# Side-chain preferences at a minibinder interface with acyl carrier protein

A phenylalanine on a helix of the target, an acyl carrier protein from Planctomycetota, gives this binding site its character. Its aromatic ring lies among aliphatic and charged side chains, facing an 87-residue minibinder. All structures and binding outcomes described here are computed by a predictive model rather than measured.

Target sequence: MALAQEEIFEKVQAALVDALGVDDDEVTRPATLVGDLGAESIDFLDIVFKLEKSFDITIPREELSPEDILTNSQYVQDGVVTADGMAELKRRMPWADLSEFEKSPRVQDFGNLLTVGDLCNYVGSKVGE

Starting binder sequence: SLEGLSPPERSFVIKNNGLVAAISVLGEKYWKPRNEIMAYEAAGTKKGLARAKELKPIKDDYQARMLALLAKRRKLKKKFKEWQASQ

Here is the predicted structure of the unmutated complex.
Amino acid sequence: MALAQEEIFEKVQAALVDALGVDDDEVTRPATLVGDLGAESIDFLDIVFKLEKSFDITIPREELSPEDILTNSQYVQDGVVTADGMAELKRRMPWADLSEFEKSPRVQDFGNLLTVGDLCNYVGSKVGE
Amino acid sequence: SLEGLSPPERSFVIKNNGLVAAISVLGEKYWKPRNEIMAYEAAGTKKGLARAKELKPIKDDYQARMLALLAKRRKLKKKFKEWQASQ
């Protein structure tokens, strides 16, 4: 478990360095992919491809971007995720730390909350399967 | 907006936006056969597995084309950052 987690981090770090052109030392577990590392929507495609290859896994499109939840009027009202929406996000994304997002759950802020640590947890859930 | 940008900044924005648009179009074309392949392989029928096999080179071609454009965009961004640092 501990050795697998360090190996996961190192491979995720390498993927982010390669895809985003950032320095190794910028990639820390608390670093946000968008705010700290400058990832844009299309960079996530590159990151996904590199992770799939590095870990020999398949990443379904919806698992990292739950658009079906974030565009559903039952789950989002006036740009804010409802209690039902938050419960569904937590159910779909147990690997993500949504605690800060939940305090002010605006859809426009969703893309900025995911961290390197969250991505490592996601990959860990896929390879542990 | 291009207003107020120097020629190098304007050039970067135009080229970057063109690459982003092209990658986005290829991405949608990539996801369709990928999702079909996943569905056929999950179902496991003889006809579906044969169809998945036909779709794989199509999916792989879109992926290869996206990877090439993503690499081009990374080079563009790197050159622009170097220019900014030299100002």
């Amino acid at each position: 478990m501990a050795l697998a987690q360090e190996e996961i981090f190192e491979k995720v770090q390498a993927a982010l360095v390669d895809a985003l052109g950032v320095d190794d030392d910028e990639v820390t577990r608390p670093a946000t992919l968008v705010g700290d590392l400058g990832a844009e929507s299309i960079d996530f495609l590159d990151i996904v491809f590199k992770l799939e290859k590095s870990f020999d896994i398949t990443i379904p499109r919806e698992e990292l971007s739950p658009e079906d939840i974030l565009t559903n009027s039952q789950y989002v009202q006036d740009g804010v995720v409802t209690a039902d929406g938050m419960a569904e996000l937590k159910r779909r994304m147990p690997w993500a730390d949504l605690s800060e997002f939940e305090k002010s759950p605006r859809v426009q802020d969703f893309g900025n909350l995911l961290t390197v640590g969250d991505l490592c947890n996601y990959v860990g859930s896929k390879v542990g399967e | 907006s291009l207003e107020g940008l120097s020629p190098p900044e304007r050039s970067f924005v135009i080229k970057n936006n063109g690459l982003v648009a092209a990658i986005s179009v290829l991405g949608e074309k990539y996801w369709k056969p990928r999702n079909e392949i996943m569905a056929y392989e999950a179902a496991g029928t003889k006809k579906g597995l044969a169809r998945a096999k036909e779709l794989k080179p199509i999916k792989d071609d879109y992926q290869a084309r996206m990877l090439a454009l993503l690499a081009k965009r990374r080079k563009l961004k790197k050159k622009f950052k170097e220019w900014q640092a030299s100002q």

That phenylalanine, F49, initially contacts binder Y30 on helix 1 and Q63, M66 and L67 on helix 2. Target I42 meets binder V20, I23 and R73, while the target's acidic E40, D43, D46 and E52 pair with basic binder residues. Each candidate is made from, and compared with, the working design, meaning the best sequence so far.

## Contacts along both binder helices

The first candidate combines W31R on helix 1 with Q63Y on helix 2, and predicted binding is reduced. The tryptophan rests against target L45 and R61, whereas the arginine reaches F49 and places its positive charge near R61. The new tyrosine keeps target F49 and adds K53, but binder L67 loses F49 and binder R34 loses its hydrogen bond to target I59. Charge repulsion may contribute, although neither mutation is tested alone.

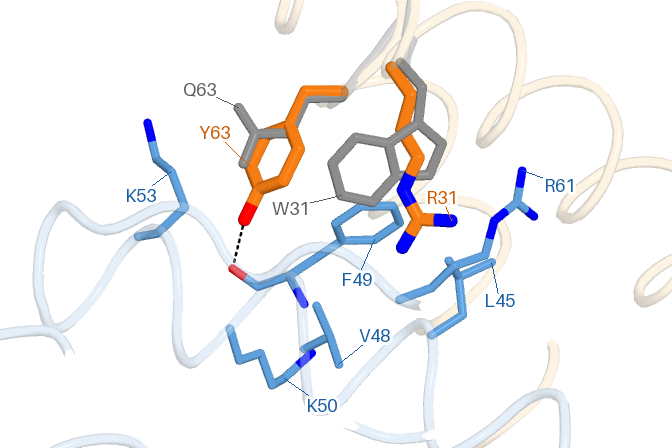
W31R and Q63Y near target L45, F49, K53 and R61, with the old binder overlaid on the new pose, old side chains gray, new ones orange and target residues blue. In every panel, a dashed line is a polar contact in that particular model; the text follows the consensus of the predictions, so the two can differ.

Pairing V20K with R34I, both on helix 1, is inferior by the score. The lysine retains contact with target I42 and adds a salt bridge to E40. The isoleucine gives up arginine's salt bridge to target E52 and its hydrogen bond to the I59 backbone, finding no stable partner in return.

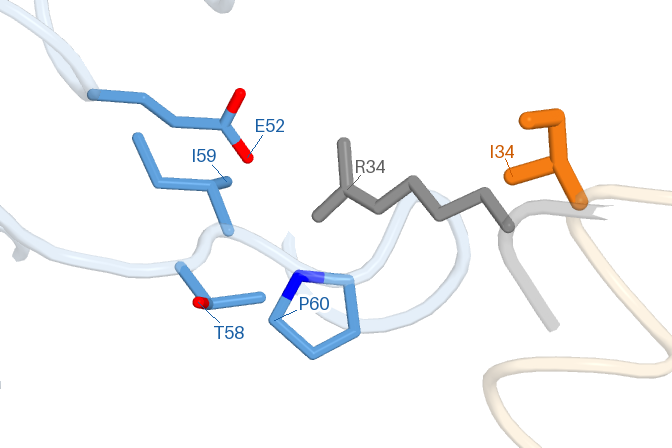
R34I beside target E52, T58, I59 and P60.

With R73M and R74Y on helix 2, predicted binding is reduced. Methionine stays against target I42 but cannot maintain the salt bridges to E40 and D43. Tyrosine trades a salt bridge to target D46 and a hydrogen bond to the D18 backbone for packing against D46 and a hydrogen bond to D43. Although binder K77 now pairs with D43, removing positive charge beside this acidic surface is plausibly costly.

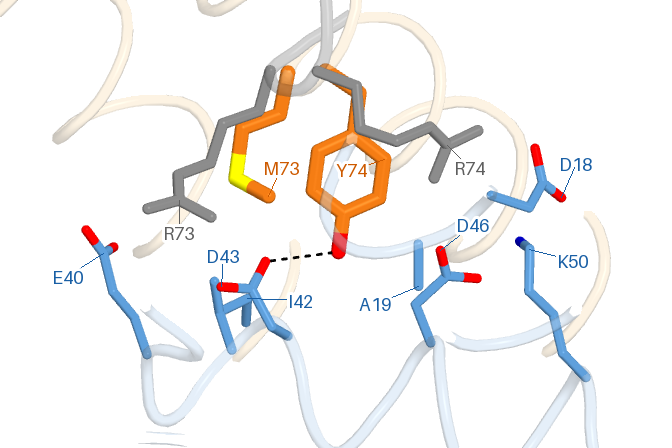
R73M and R74Y among target D18, E40, I42, D43 and D46.

## Helix 1 and the preceding loop

V20K alone leaves predicted binding essentially unchanged. The lysine again touches target I42 and pairs with E40, to no evident benefit, so valine stays. The earlier double mutant's decline therefore seems to arise from R34I or from the combination.

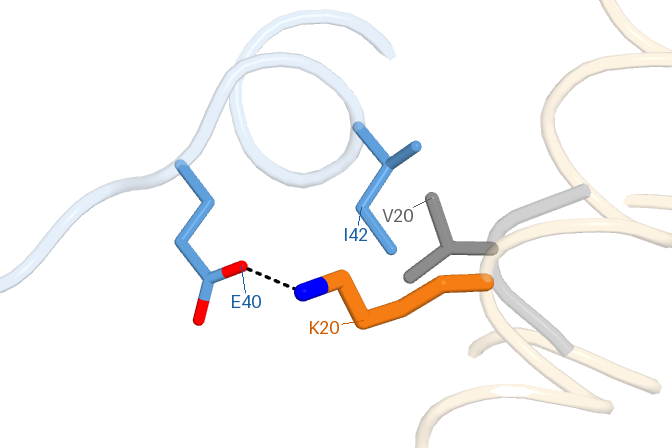
V20K with target E40 and I42.

E28W is comparable to the working design by the score. A salt bridge to target R61 gives way to a glancing contact with the same residue, suggesting that this charge pair is dispensable.

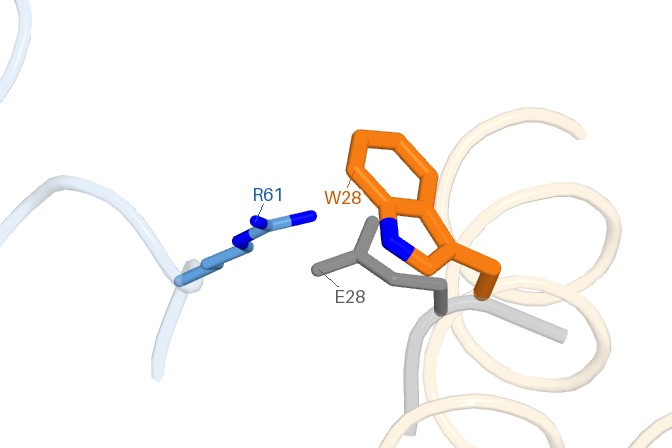
E28W next to target R61.

Y30W brings no appreciable change in predicted binding. The larger ring lies against target L45 instead of F49, and one hydrophobic contact may simply substitute for the other.

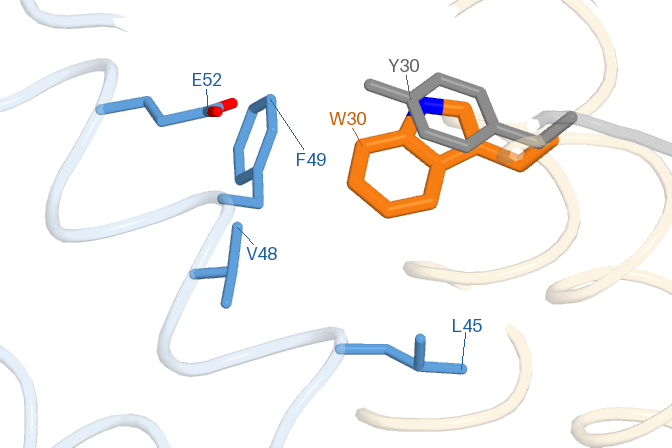
Y30W near target L45, V48, F49 and E52.

After R34G, predicted binding is about the same. Glycine loses the links to target E52 and the I59 backbone, just as isoleucine does. Their loss alone is thus a poor explanation for the V20K and R34I result, where the fit of a β-branched residue in the helix may matter instead.

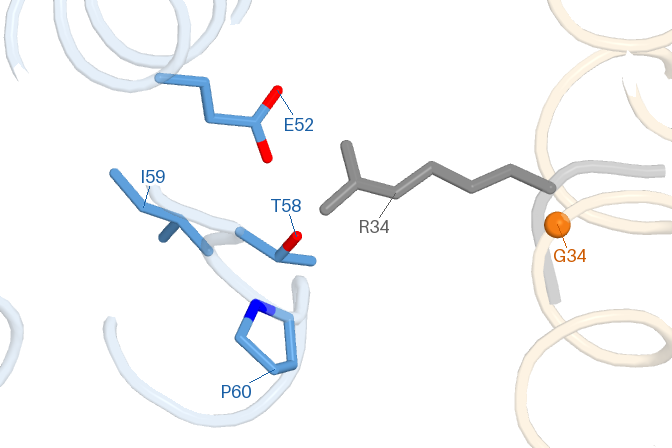
R34G with target E52, T58, I59 and P60.

The mutation S6T is neutral by the score. Neither serine nor threonine at this binder loop position makes lasting contact with the target.

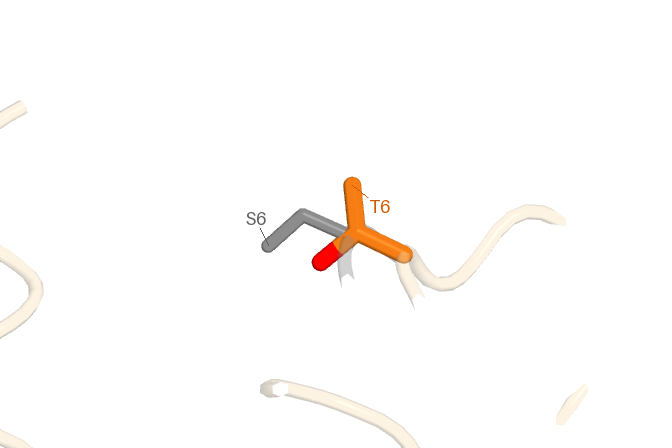
S6T, with no target residue near enough to be drawn.

V20A leaves predicted binding effectively unchanged. Alanine only grazes target I42, and binder R73 loses its salt bridge to target D43. Position 20 appears tolerant of both size and charge, and the starting sequence remains the working design.

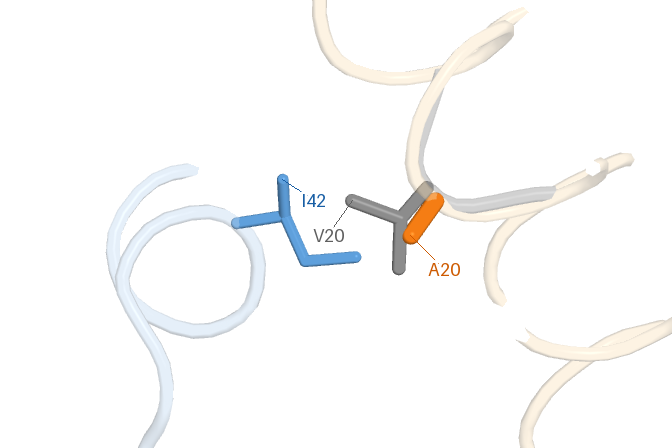
V20A beside target I42.

E28D is superior by the score and becomes the working design. Aspartate, a methylene shorter than glutamate, loses the salt bridge to target R61 and gains no stable contact, while binder V20 loses its packing against target I42. These changes do not explain the improvement.

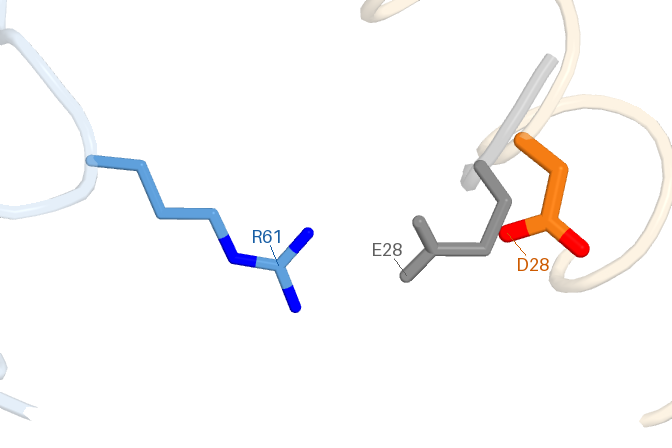
E28D with target R61.

## The arginine positions

R74A, on helix 2, reduces predicted binding. In the working design, this arginine touches target A19 and pairs with D46, although it also sits near the positive K50. Alanine merely brushes target D18 and A19, so it probably removes useful contact while offering too little surface in exchange.

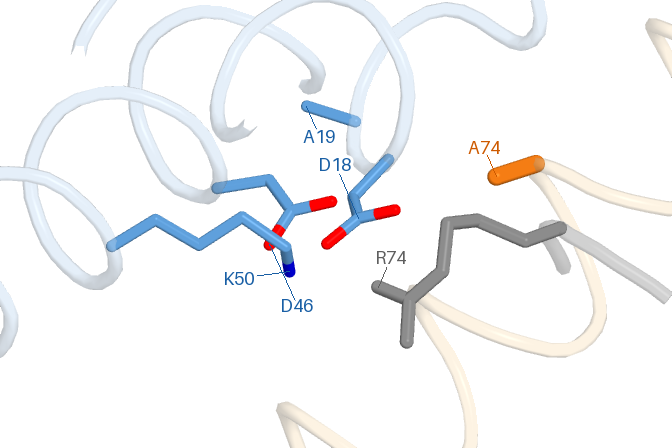
R74A among target D18, A19, D46 and K50.

With R34F, on helix 1, predicted binding is improved, and the mutation is carried forward. The polar links to target E52 and I59 are replaced by packing against T58 and P60 in a target loop. Binder W31 loses target L45, and binder M38 loses T58. Since glycine brings no gain here, the benefit likely comes from the ring itself, whose flat face suits proline and the threonine methyl group.

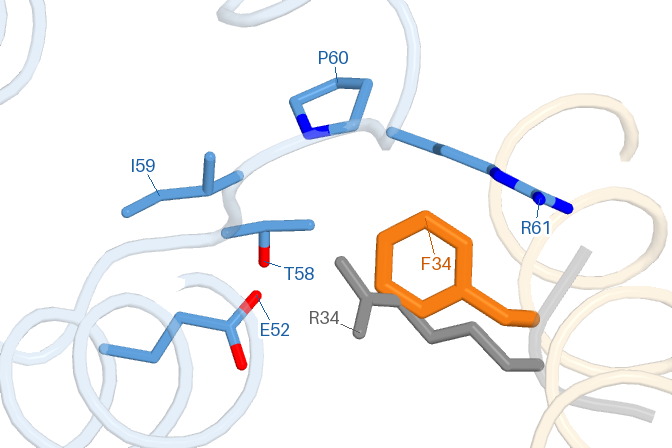
R34F beside target E52, T58, I59, P60 and R61.

The candidate carrying F34W and R73K is far inferior by the score. Tryptophan keeps target T58 but loses P60, whereas lysine preserves arginine's salt bridges to target E40 and D43 and its contact with I42. The lost proline contact is a possible cause, but so is lysine's different reach and hydrogen-bonding geometry, and this pair cannot distinguish them.

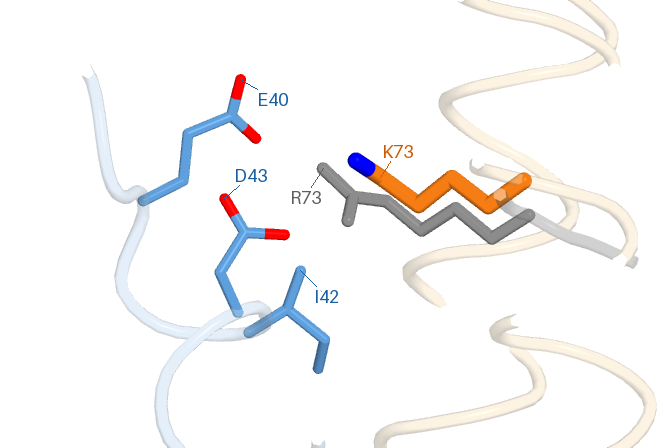
R73K with target E40, I42 and D43.

## The hydrophobic face from target I42 to F49

I23S, on helix 1, greatly reduces predicted binding. Isoleucine sits against target I42, which the small, polar serine scarcely reaches. Nearby contacts shift: binder L70 exchanges target F49 for I42, binder L67 gains D46, and binder W31 regains L45. These adjustments apparently cannot replace the hydrophobic pairing of the isoleucines.

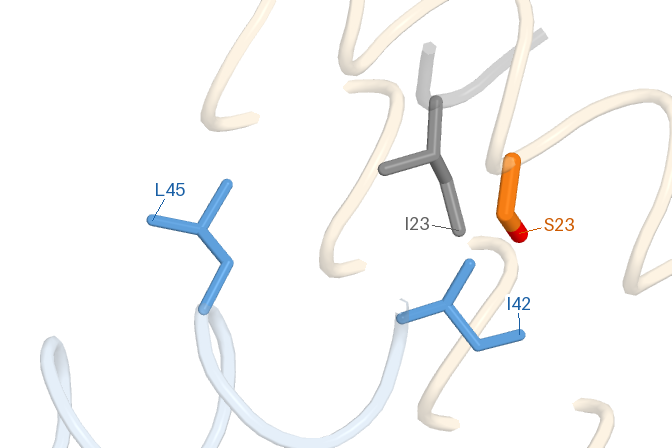
I23S near target I42 and L45.

On helix 2, L67H proves inferior by the score. Histidine still contacts target F49, and binder W31 recovers target L45, so no lost contact accounts for the result. The more polar imidazole may be a poorer neighbor for the phenyl ring than leucine is.

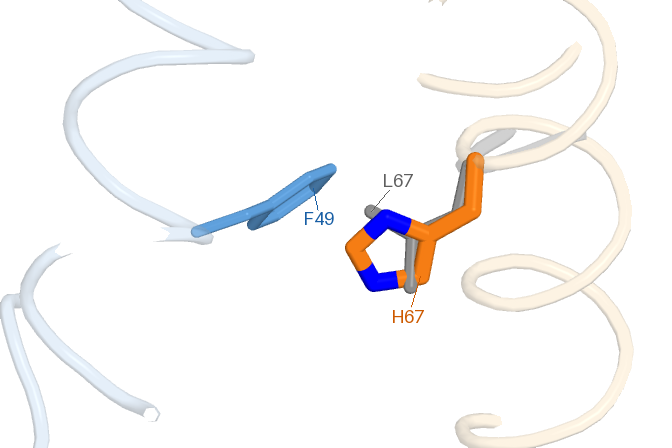
L67H against target F49.

One helical turn along, L70M reduces predicted binding. Methionine retains target D46 and F49 and adds L45, which binder W31 also regains. Broader contact is not necessarily more favorable, and the cost of ordering a flexible methionine may outweigh the added packing.

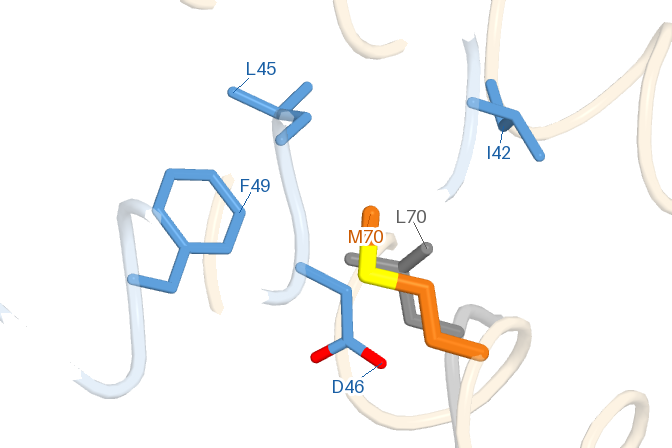
L70M among target I42, L45, D46 and F49.

M66Q, also on helix 2, is inferior to the working design by the score. Methionine spans target L45 and F49, while glutamine keeps only F49. The side chains are similar in length, which suggests that the polar amide is ill suited to this hydrophobic patch.

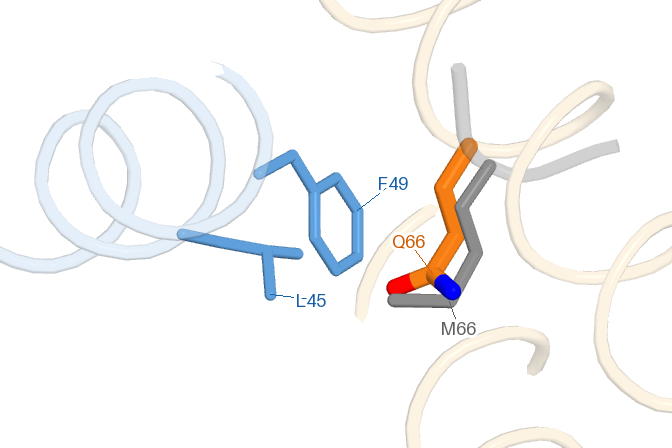
M66Q with target L45 and F49.

## The edges of the interface

With K77W on helix 2, predicted binding is reduced. Lysine forms a salt bridge to target D43 in the working design, whereas tryptophan finds no steady partner. Binder M38 regains target T58, but this seems insufficient to offset the missing charge pair.

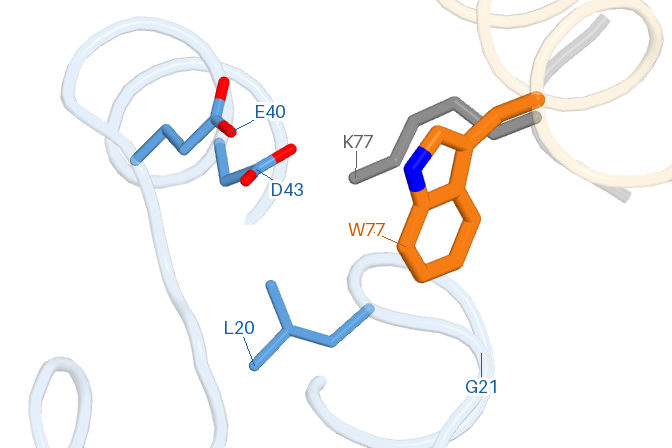
K77W near target L20, G21, E40 and D43.

Combining D28E with R74L improves predicted binding, and both mutations enter the working design. The restored glutamate recovers its salt bridge to target R61. Leucine gives up arginine's contacts with target A19 and D46, settles against L20, and removes a positive charge from the vicinity of K50. Because glutamate is the less favored residue in the earlier comparison at position 28, leucine is the likelier source of the gain, though no candidate isolates it. Alanine at position 74 also removes the charge yet fares poorly, so packing against L20 may be the important difference.

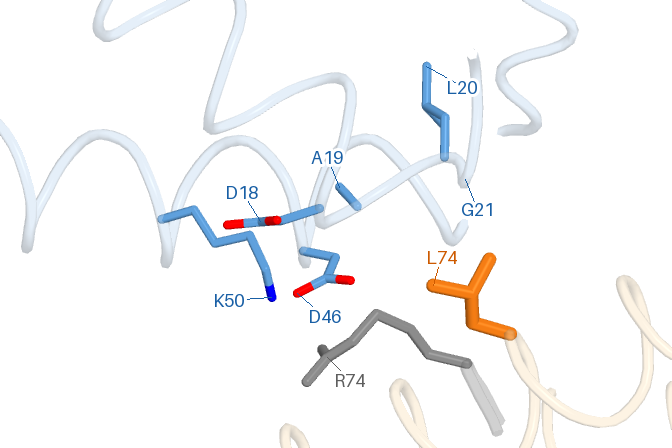
R74L among target A19, L20, D46 and K50.

## The interface as a whole

This last candidate is the best overall. It is far superior to the start by the score, and its interface is predicted with confidence. With position 28 back to glutamate, it differs from the start only by R34F and R74L.

Final binder sequence: SLEGLSPPERSFVIKNNGLVAAISVLGEKYWKPFNEIMAYEAAGTKKGLARAKELKPIKDDYQARMLALLAKRLKLKKKFKEWQASQ

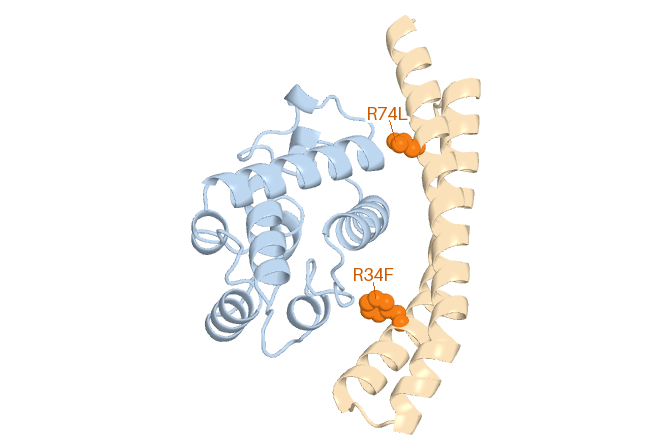
The whole final complex, with the target pale blue, the binder pale orange and the side chains changed by R34F and R74L as orange spheres.

The predictions favor a hydrophobic center, with binder I23 against target I42 and binder M66, L67 and L70 around target F49, accompanied by binder Y30 and Q63. On the flanks, they favor phenylalanine at binder position 34 against target T58 and P60 and, less certainly, leucine at 74 against target L20. Binder R73 and K77 supply positive charge opposite target E40 and D43, and binder W31 lies against target R61, although the evidence for R73 and W31 comes only from paired mutations. Binder positions 20 and 28 accept varied side chains, and position 30 accepts either tyrosine or tryptophan.

The same predictions argue against polar replacements at binder positions 66, 67 and especially 23, and against methionine at 70, alanine at 74 or tryptophan at 77. An added salt bridge or a wider set of contacts does not by itself improve predicted binding. What the modelled interface favors is closely fitting nonpolar side chains, with positive charge retained beside target E40 and D43.